The target is isopropylmalate/homocitrate/citramalate synthase from Cyanophyceae, possibly a single domain of it.

Target sequence: MSEINDFLYPHSKYNGNFTPKTILFNAKLQEFAQRVSYICNLQTSGKISSDKAWEQIEALWEKLDFSANEMGIN

Starting minibinder: SNLKKFYRFILKAFQAENVEEALEYMEKALDFLNENGDSFSDKEVEEAVDTFSASMKVQDELVALALADTEESRKRYEKIKKKYAKKVEKLIN

Backbone model:
Amino acid sequence: MSEINDFLYPHSKYNGNFTPKTILFNAKLQEFAQRVSYICNLQTSGKISSDKAWEQIEALWEKLDFSANEMGIN
Amino acid sequence: SNLKKFYRFILKAFQAENVEEALEYMEKALDFLNENGDSFSDKEVEEAVDTFSASMKVQDELVALALADTEESRKRYEKIKKKYAKKVEKLIN
Repeated sequence: MSEINDFLYPHSKYNGNFTPKTILFNAKLQEFAQRVSYICNLQTSGKISSDKAWEQIEALWEKLDFSANEMGIN
Repeated sequence: SNLKKFYRFILKAFQAENVEEALEYMEKALDFLNENGDSFSDKEVEEAVDTFSASMKVQDELVALALADTEESRKRYEKIKKKYAKKVEKLIN
């Protein structure tokens, strides 16, 4: 089996309800988590202040909250 | 096709010069999927999200390598980028 199949079939998968909307929202949650992790890494490495990290996380949350409202989740 | 356009954003993320640009392209890929959701079948949405999730895990590793910033981590960073860019190109072509 080629490495392309490994790429197309990731080891961790969404395990909740399987509708297009819930699958897409799960992807937005994963994006949110990835960007928070990046911000944490920058703060841990001293590249941004704690105040800046907090501000950036707040902005990410606002985007996620907007997406959730558009999808009717909250 | 719209699925191939989605994959092109993923490709740009792996071709990006830095981590911030890569993460911006990942966001654009997901925005494209969301904005064009009606033009994707349920199967295509599932495939796109699976590819996005796998790509995000690779991007997490790339972020860690970029922050480590050693000669070894920079070599591995470039190797991983090239490997996954080729994989994504096959999805487009």

All structures and outcomes here come from computation, not from measurements of binding.

## Step 1: S53M

Binder S53 lies in helix 3. Its contacts are unknown, since the starting design cannot be placed reliably on the target. Should S53M go into affinity maturation?

Yes; it is predicted to boost binding. M53 rests against target A27 and Q30, suggesting that its longer, nonpolar side chain supplies an anchor that serine cannot. This variant becomes the parent, the design on which further replacements are made.

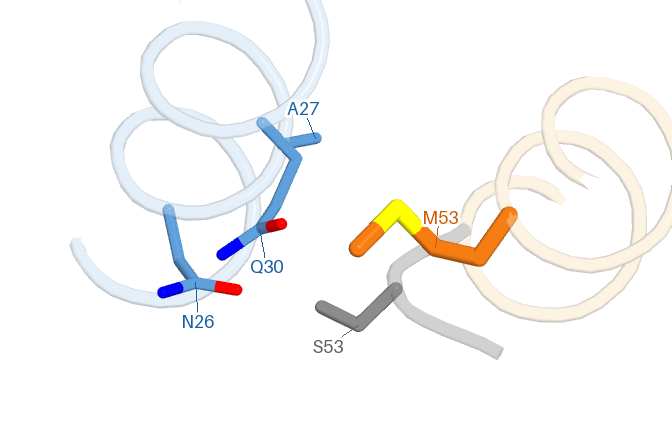
S53M near target N26, A27 and Q30, with the old side chain gray, the new one orange and target residues blue. Each close-up shows one of several predicted models, with close polar atoms joined by dashes; the description keeps to bonds found in a majority of the models.

## Step 2: D50F

Binder D50, in helix 3, has no consistent target contact. Is D50F an improvement or a regression?

Neither; predicted binding is on par with the parent, which stays. F50 only grazes target L8 and P10, and binder V45 loses contact with target L24. The ring probably buries too little surface to help.

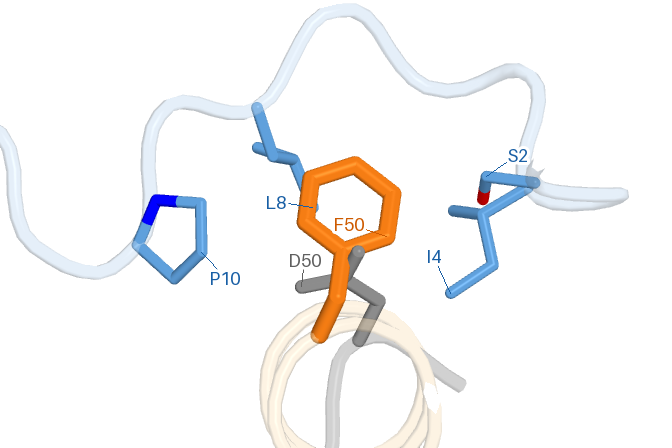
D50F with target S2, I4, L8 and P10.

## Step 3: L30A

In helix 2, binder L30 nestles against target A27, K28 and E31. How does L30A change predicted affinity?

It lowers it, and the binder no longer has a reliable placement. Alanine is probably too short to fill the space that leucine occupies, so L30 stays.

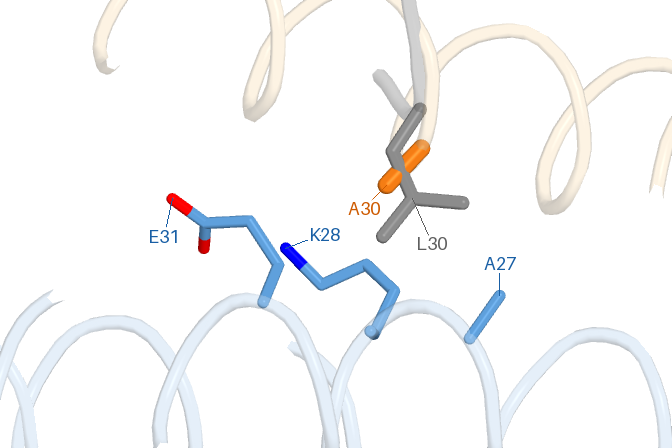
L30A facing target A27, K28 and E31.

## Step 4: N34E

Binder N34, in helix 2, leans on target K28. What is the verdict on N34E?

Highly beneficial in the prediction. E34 forms a salt bridge with target K28, hydrogen-bonds to S67 and lies against L24, K28 and M71. Target L24 also gains contact with binder L30 while losing binder V45. Glutamate's reach and negative charge likely suit the lysine, and E34 joins the parent.

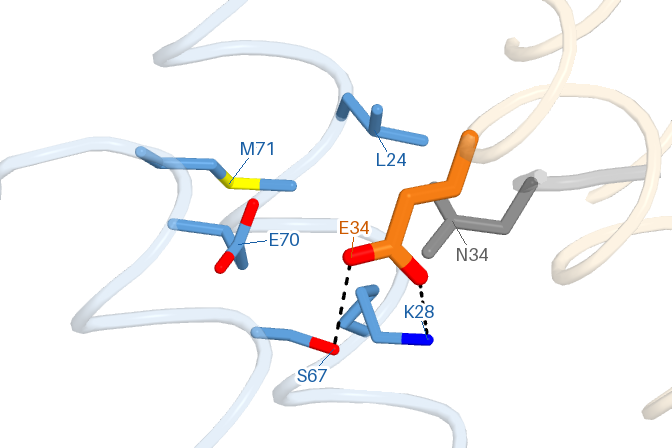
N34E among target L24, K28, S67, E70 and M71.

## Step 5: L67H

Binder L67, in helix 3, sits against target N41. Should L67H be carried forward?

It is optional; modelled binding seems unaffected, and the parent keeps leucine. H67 just brushes target S45, while binder E27 loses its contact with the like-charged target E31. These shifts may be minor or may cancel.

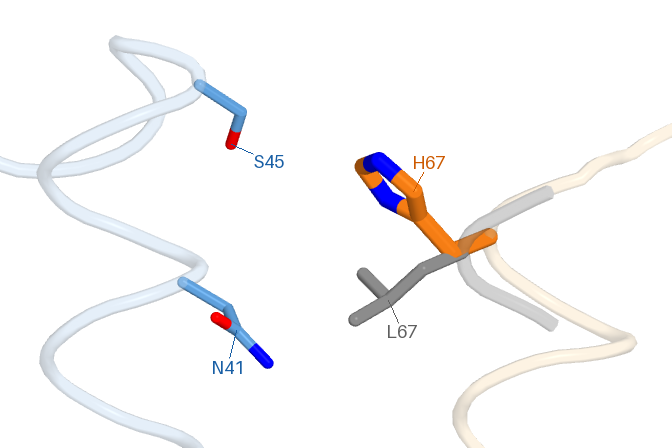
L67H beside target N41 and S45.

## Step 6: E27S

Binder E27, in helix 2, forms salt bridges with target R35 and K63 and presses against K63 and the negatively charged E31. Does E27S improve on the parent or fall behind it?

It improves predicted binding and is kept. S27 hydrogen-bonds to target E31 and K63, while target R35 gains a salt bridge with binder E24 and loses contact with binder L23. Relief of charge repulsion, together with the new pairing, plausibly outweighs the lost bridges.

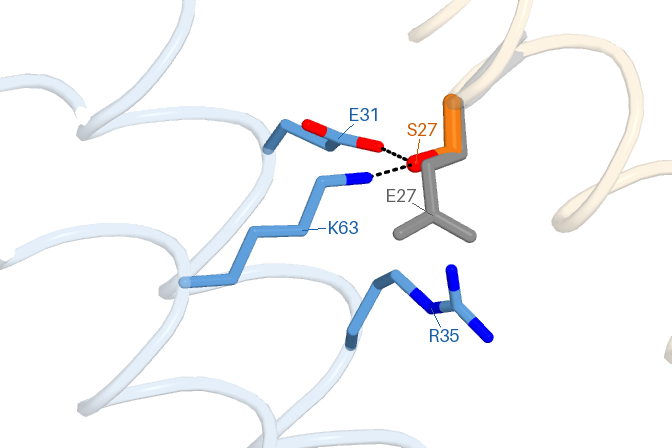
E27S with target E31, R35 and K63.

## Step 7: G37F

Binder G37, in helix 2, makes no lasting contact with the target. What does G37F do to affinity?

It is expected to raise it. F37 covers target P20, K21 and L24, probably burying nonpolar surface that glycine leaves open. The replacement enters the parent.

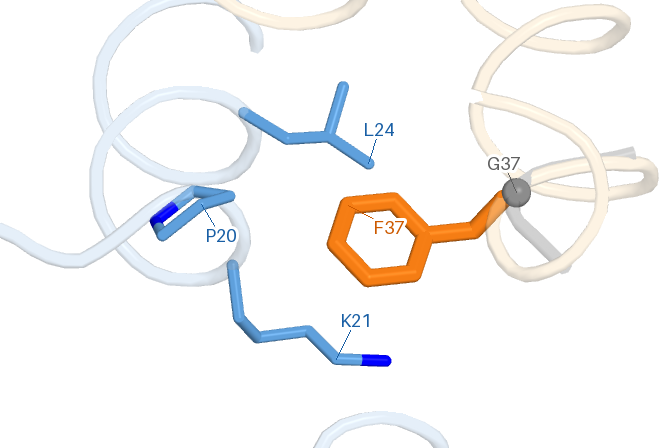
G37F near target P20, K21 and L24.

## Step 8: D50S

In the current parent, binder D50 skims target Y14. What is the verdict on D50S?

Neutral, as computed, so D50 remains. Serine settles against target P10, but this small contact with a loop apparently adds little.

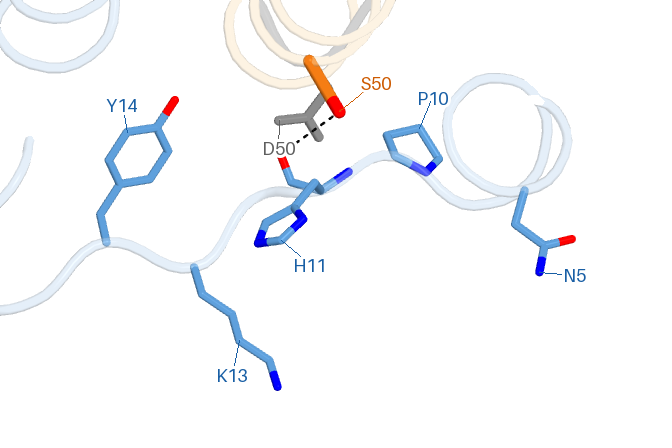
D50S with target N5, P10, H11, K13 and Y14.

## Step 9: Y84H

Binder Y84, in helix 4, lies against target F7. Does Y84H belong in affinity maturation?

It is optional; predicted binding holds level, and Y84 stays. The smaller, more polar histidine has no consistent target contact, which suggests that the aromatic pairing contributes little.

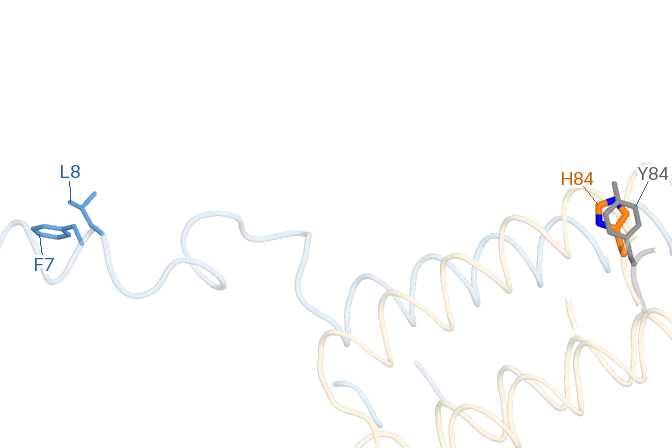
Y84H near target F7 and L8.

## Step 10: L30F

Binder L30 still contacts target A27, K28 and E31. Is L30F an advance or a regression?

A large regression in predicted binding, so leucine is retained. F30 meets target L24, A27 and K28 but no longer E31. Binder E24 and D31 lose their salt bridges to target R35 and K28, respectively, and binder S27 loses its hydrogen bond to target E31. The bulky ring probably displaces helix 2. Taken with L30A, this suggests a site sized for leucine.

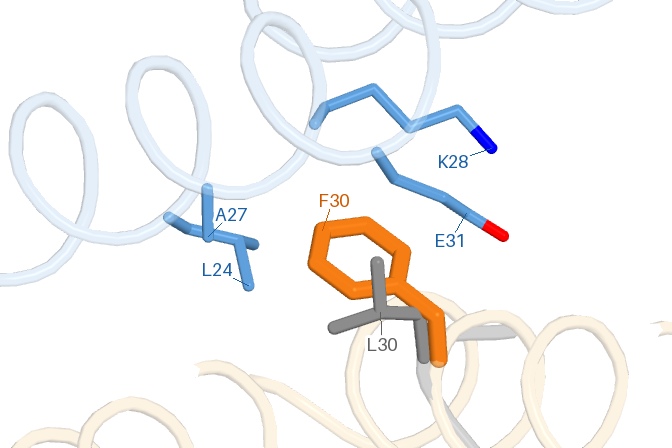
L30F facing target L24, A27, K28 and E31.

## Step 11: D50N and A54Q

In helix 3, binder D50 lightly touches target Y14, and binder A54 rests on target L8. How do D50N and A54Q together change affinity?

They are predicted to leave it about the same, and neither is kept. Both new amide side chains contact target F7, perhaps trading one modest set of contacts for another.

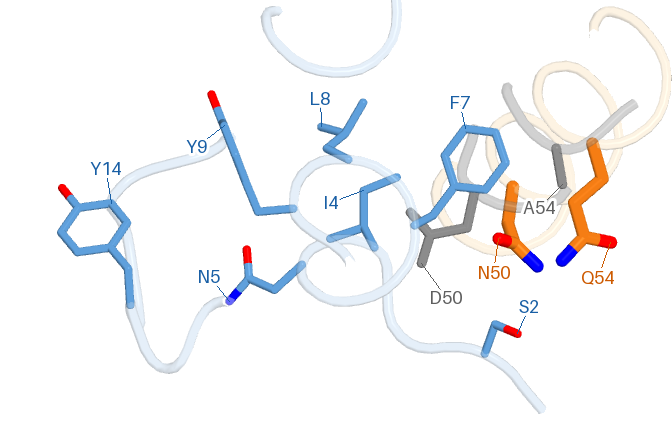
D50N and A54Q with target residues including F7, L8 and Y14.

## Step 12: E47D

Binder E47, in helix 3, has no regular partner on the target. How should E47D be judged?

Neutral in the prediction, leaving the parent as it is. Aspartate also finds no partner, so shortening this acidic side chain probably matters little to the interface.

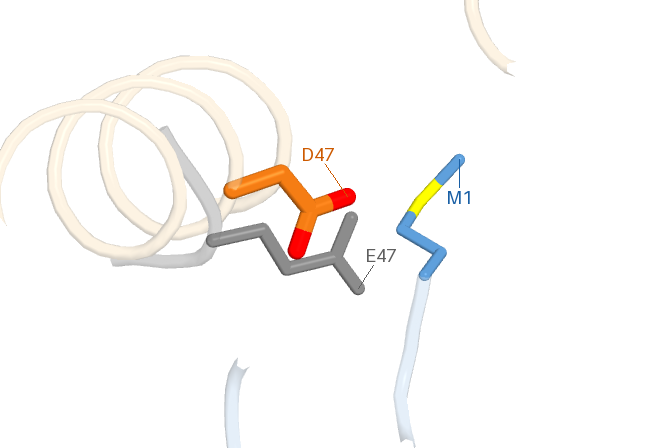
E47D shown with target M1.

## Step 13: E47F

Binder E47, still without a stable contact, now becomes aromatic. Should E47F be taken forward?

It is optional; computed binding seems unchanged, and E47 stays. F47 only brushes target P10, likely too lightly to count. Binder L30 also gains contact with target L24, without evident benefit.

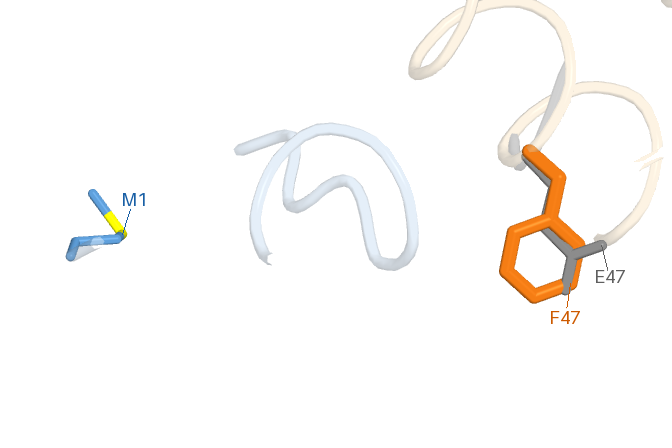
E47F shown with target M1.

## Step 14: D50E

Binder D50 has only its glancing contact with target Y14. Is D50E better or worse than the parent?

Neither; it is modelled on par and is not adopted. The longer glutamate makes no persistent contact. With phenylalanine and serine also neutral, position 50 appears peripheral.

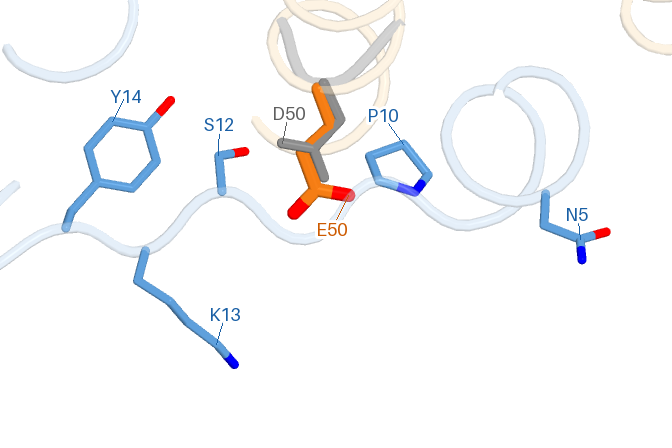
D50E with target N5, P10, S12, K13 and Y14.

## Step 15: M26Q and F37I

In helix 2, binder M26 grazes target E31, while binder F37 covers target P20, K21 and L24. How do M26Q and F37I affect predicted affinity?

They leave it roughly unchanged, and the parent stands. Q26 hydrogen-bonds to target Q34, while I37 reaches only target P20. The new bond may offset reduced packing, or both replacements may be neutral; the pair cannot tell us which.

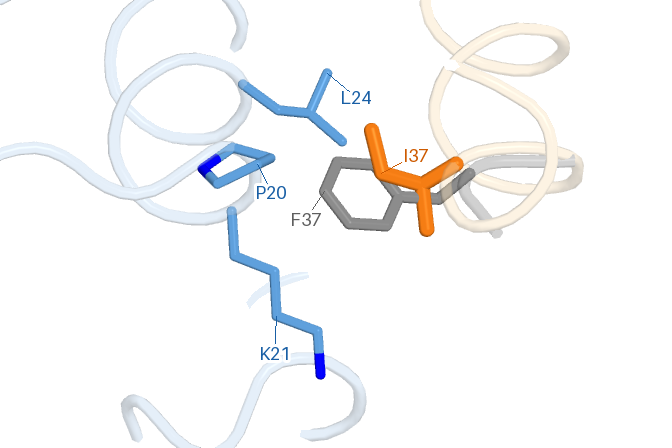
F37I near target P20, K21 and L24.

## Step 16: T51V and M56L

In helix 3, binder T51 lacks a consistent contact. Binder M56 lies against target Q30, E31 and Q34, with a backbone hydrogen bond to Q34. What is the verdict on T51V with M56L?

Neutral by prediction, and neither is retained. L56 reproduces methionine's contacts and V51 scarcely reaches target P10, so the interface probably changes little.

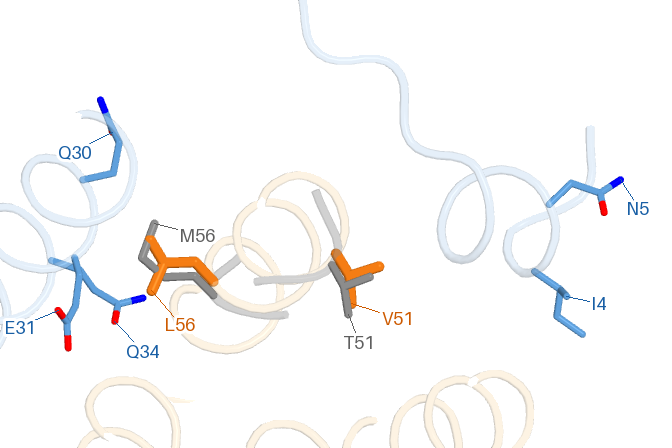
M56L and T51V with target I4, N5, Q30, E31 and Q34.

## Step 17: Y84F

Binder Y84 sets its ring against target F7. Should Y84F go into affinity maturation?

It is optional; expected binding is about the same, and tyrosine stays. F84 preserves the contact, suggesting that the hydroxyl is dispensable, much as the whole contact seems to be with histidine.

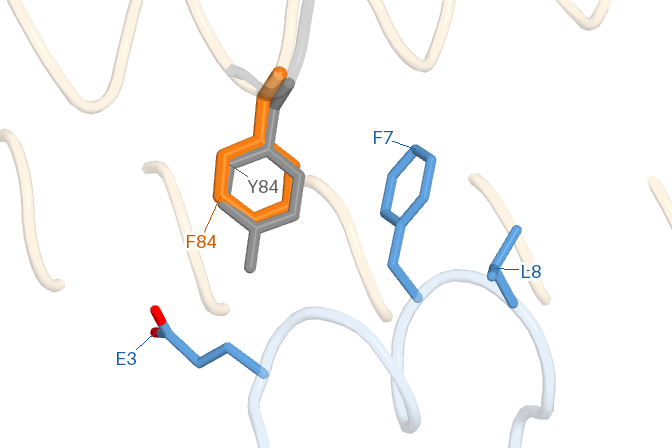
Y84F beside target E3, F7 and L8.

## Step 18: E20D and V63I

Binder E20 in helix 2 and V63 in helix 3 both touch target Y38, and E20 also hydrogen-bonds to it. Is E20D with V63I an improvement or a regression?

A predicted improvement, and both are kept. D20 preserves the contact and hydrogen bond, while I63 reaches target Q34 as well as Y38. A closer fit around the tyrosine may be responsible, but neither replacement can be credited alone.

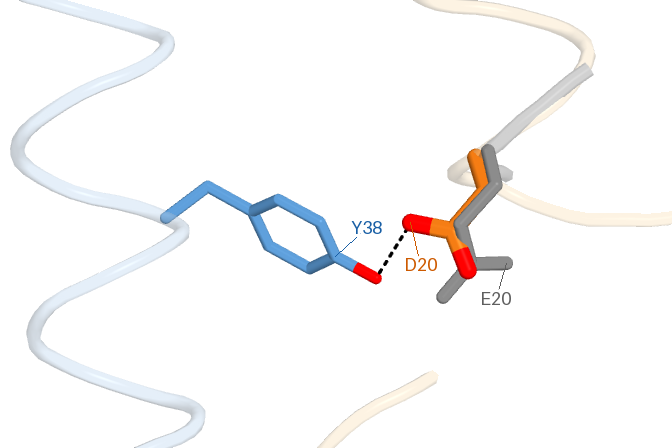
E20D beside target Y38.

## The resulting design

The best design carries E20D, E27S, N34E, G37F, S53M and V63I. Its interface is modelled with confidence, and it ranks far above the start in predicted binding.

Final sequence: SNLKKFYRFILKAFQAENVDEALEYMSKALDFLEENFDSFSDKEVEEAVDTFMASMKVQDELIALALADTEESRKRYEKIKKKYAKKVEKLIN

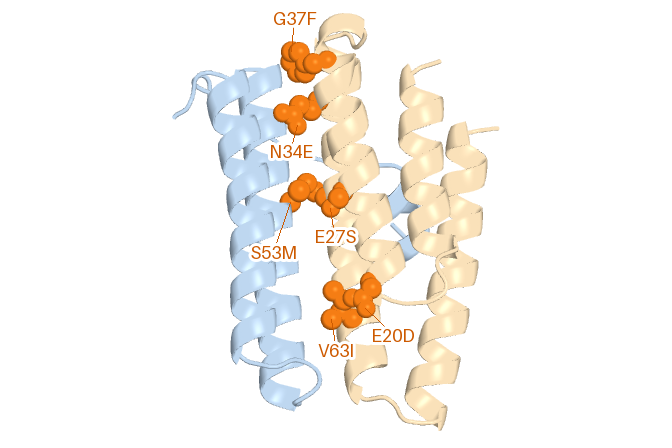
The whole final complex, with the target pale blue, the binder pale orange and side chains that differ from the start as orange spheres.

## What the target wants

The predictions favor an interface carried by binder helices 2 and 3. Nonpolar side chains cover the target's helical surface: F37 over target P20, K21 and L24, L30 against target A27, K28 and E31, and M53 on target A27 and Q30. Methionine or leucine appears to serve at binder position 56, and binder D20 and I63 are favored as a pair around target Y38.

Among polar residues, the predictions favor glutamate at binder position 34, opposite target K28, and a small, neutral hydrogen-bonding side chain at position 27. In the final model, binder S27 bonds to target E31 and R35, binder E24 pairs with target R35, and binder D31 pairs with target K28 and K63.

The choices to avoid are alanine or phenylalanine at binder position 30 and glutamate at 27, close to target E31. The replacements tried at binder positions 47, 50, 51, 54, 67 and 84, some only in pairs, offer no clear predicted gain.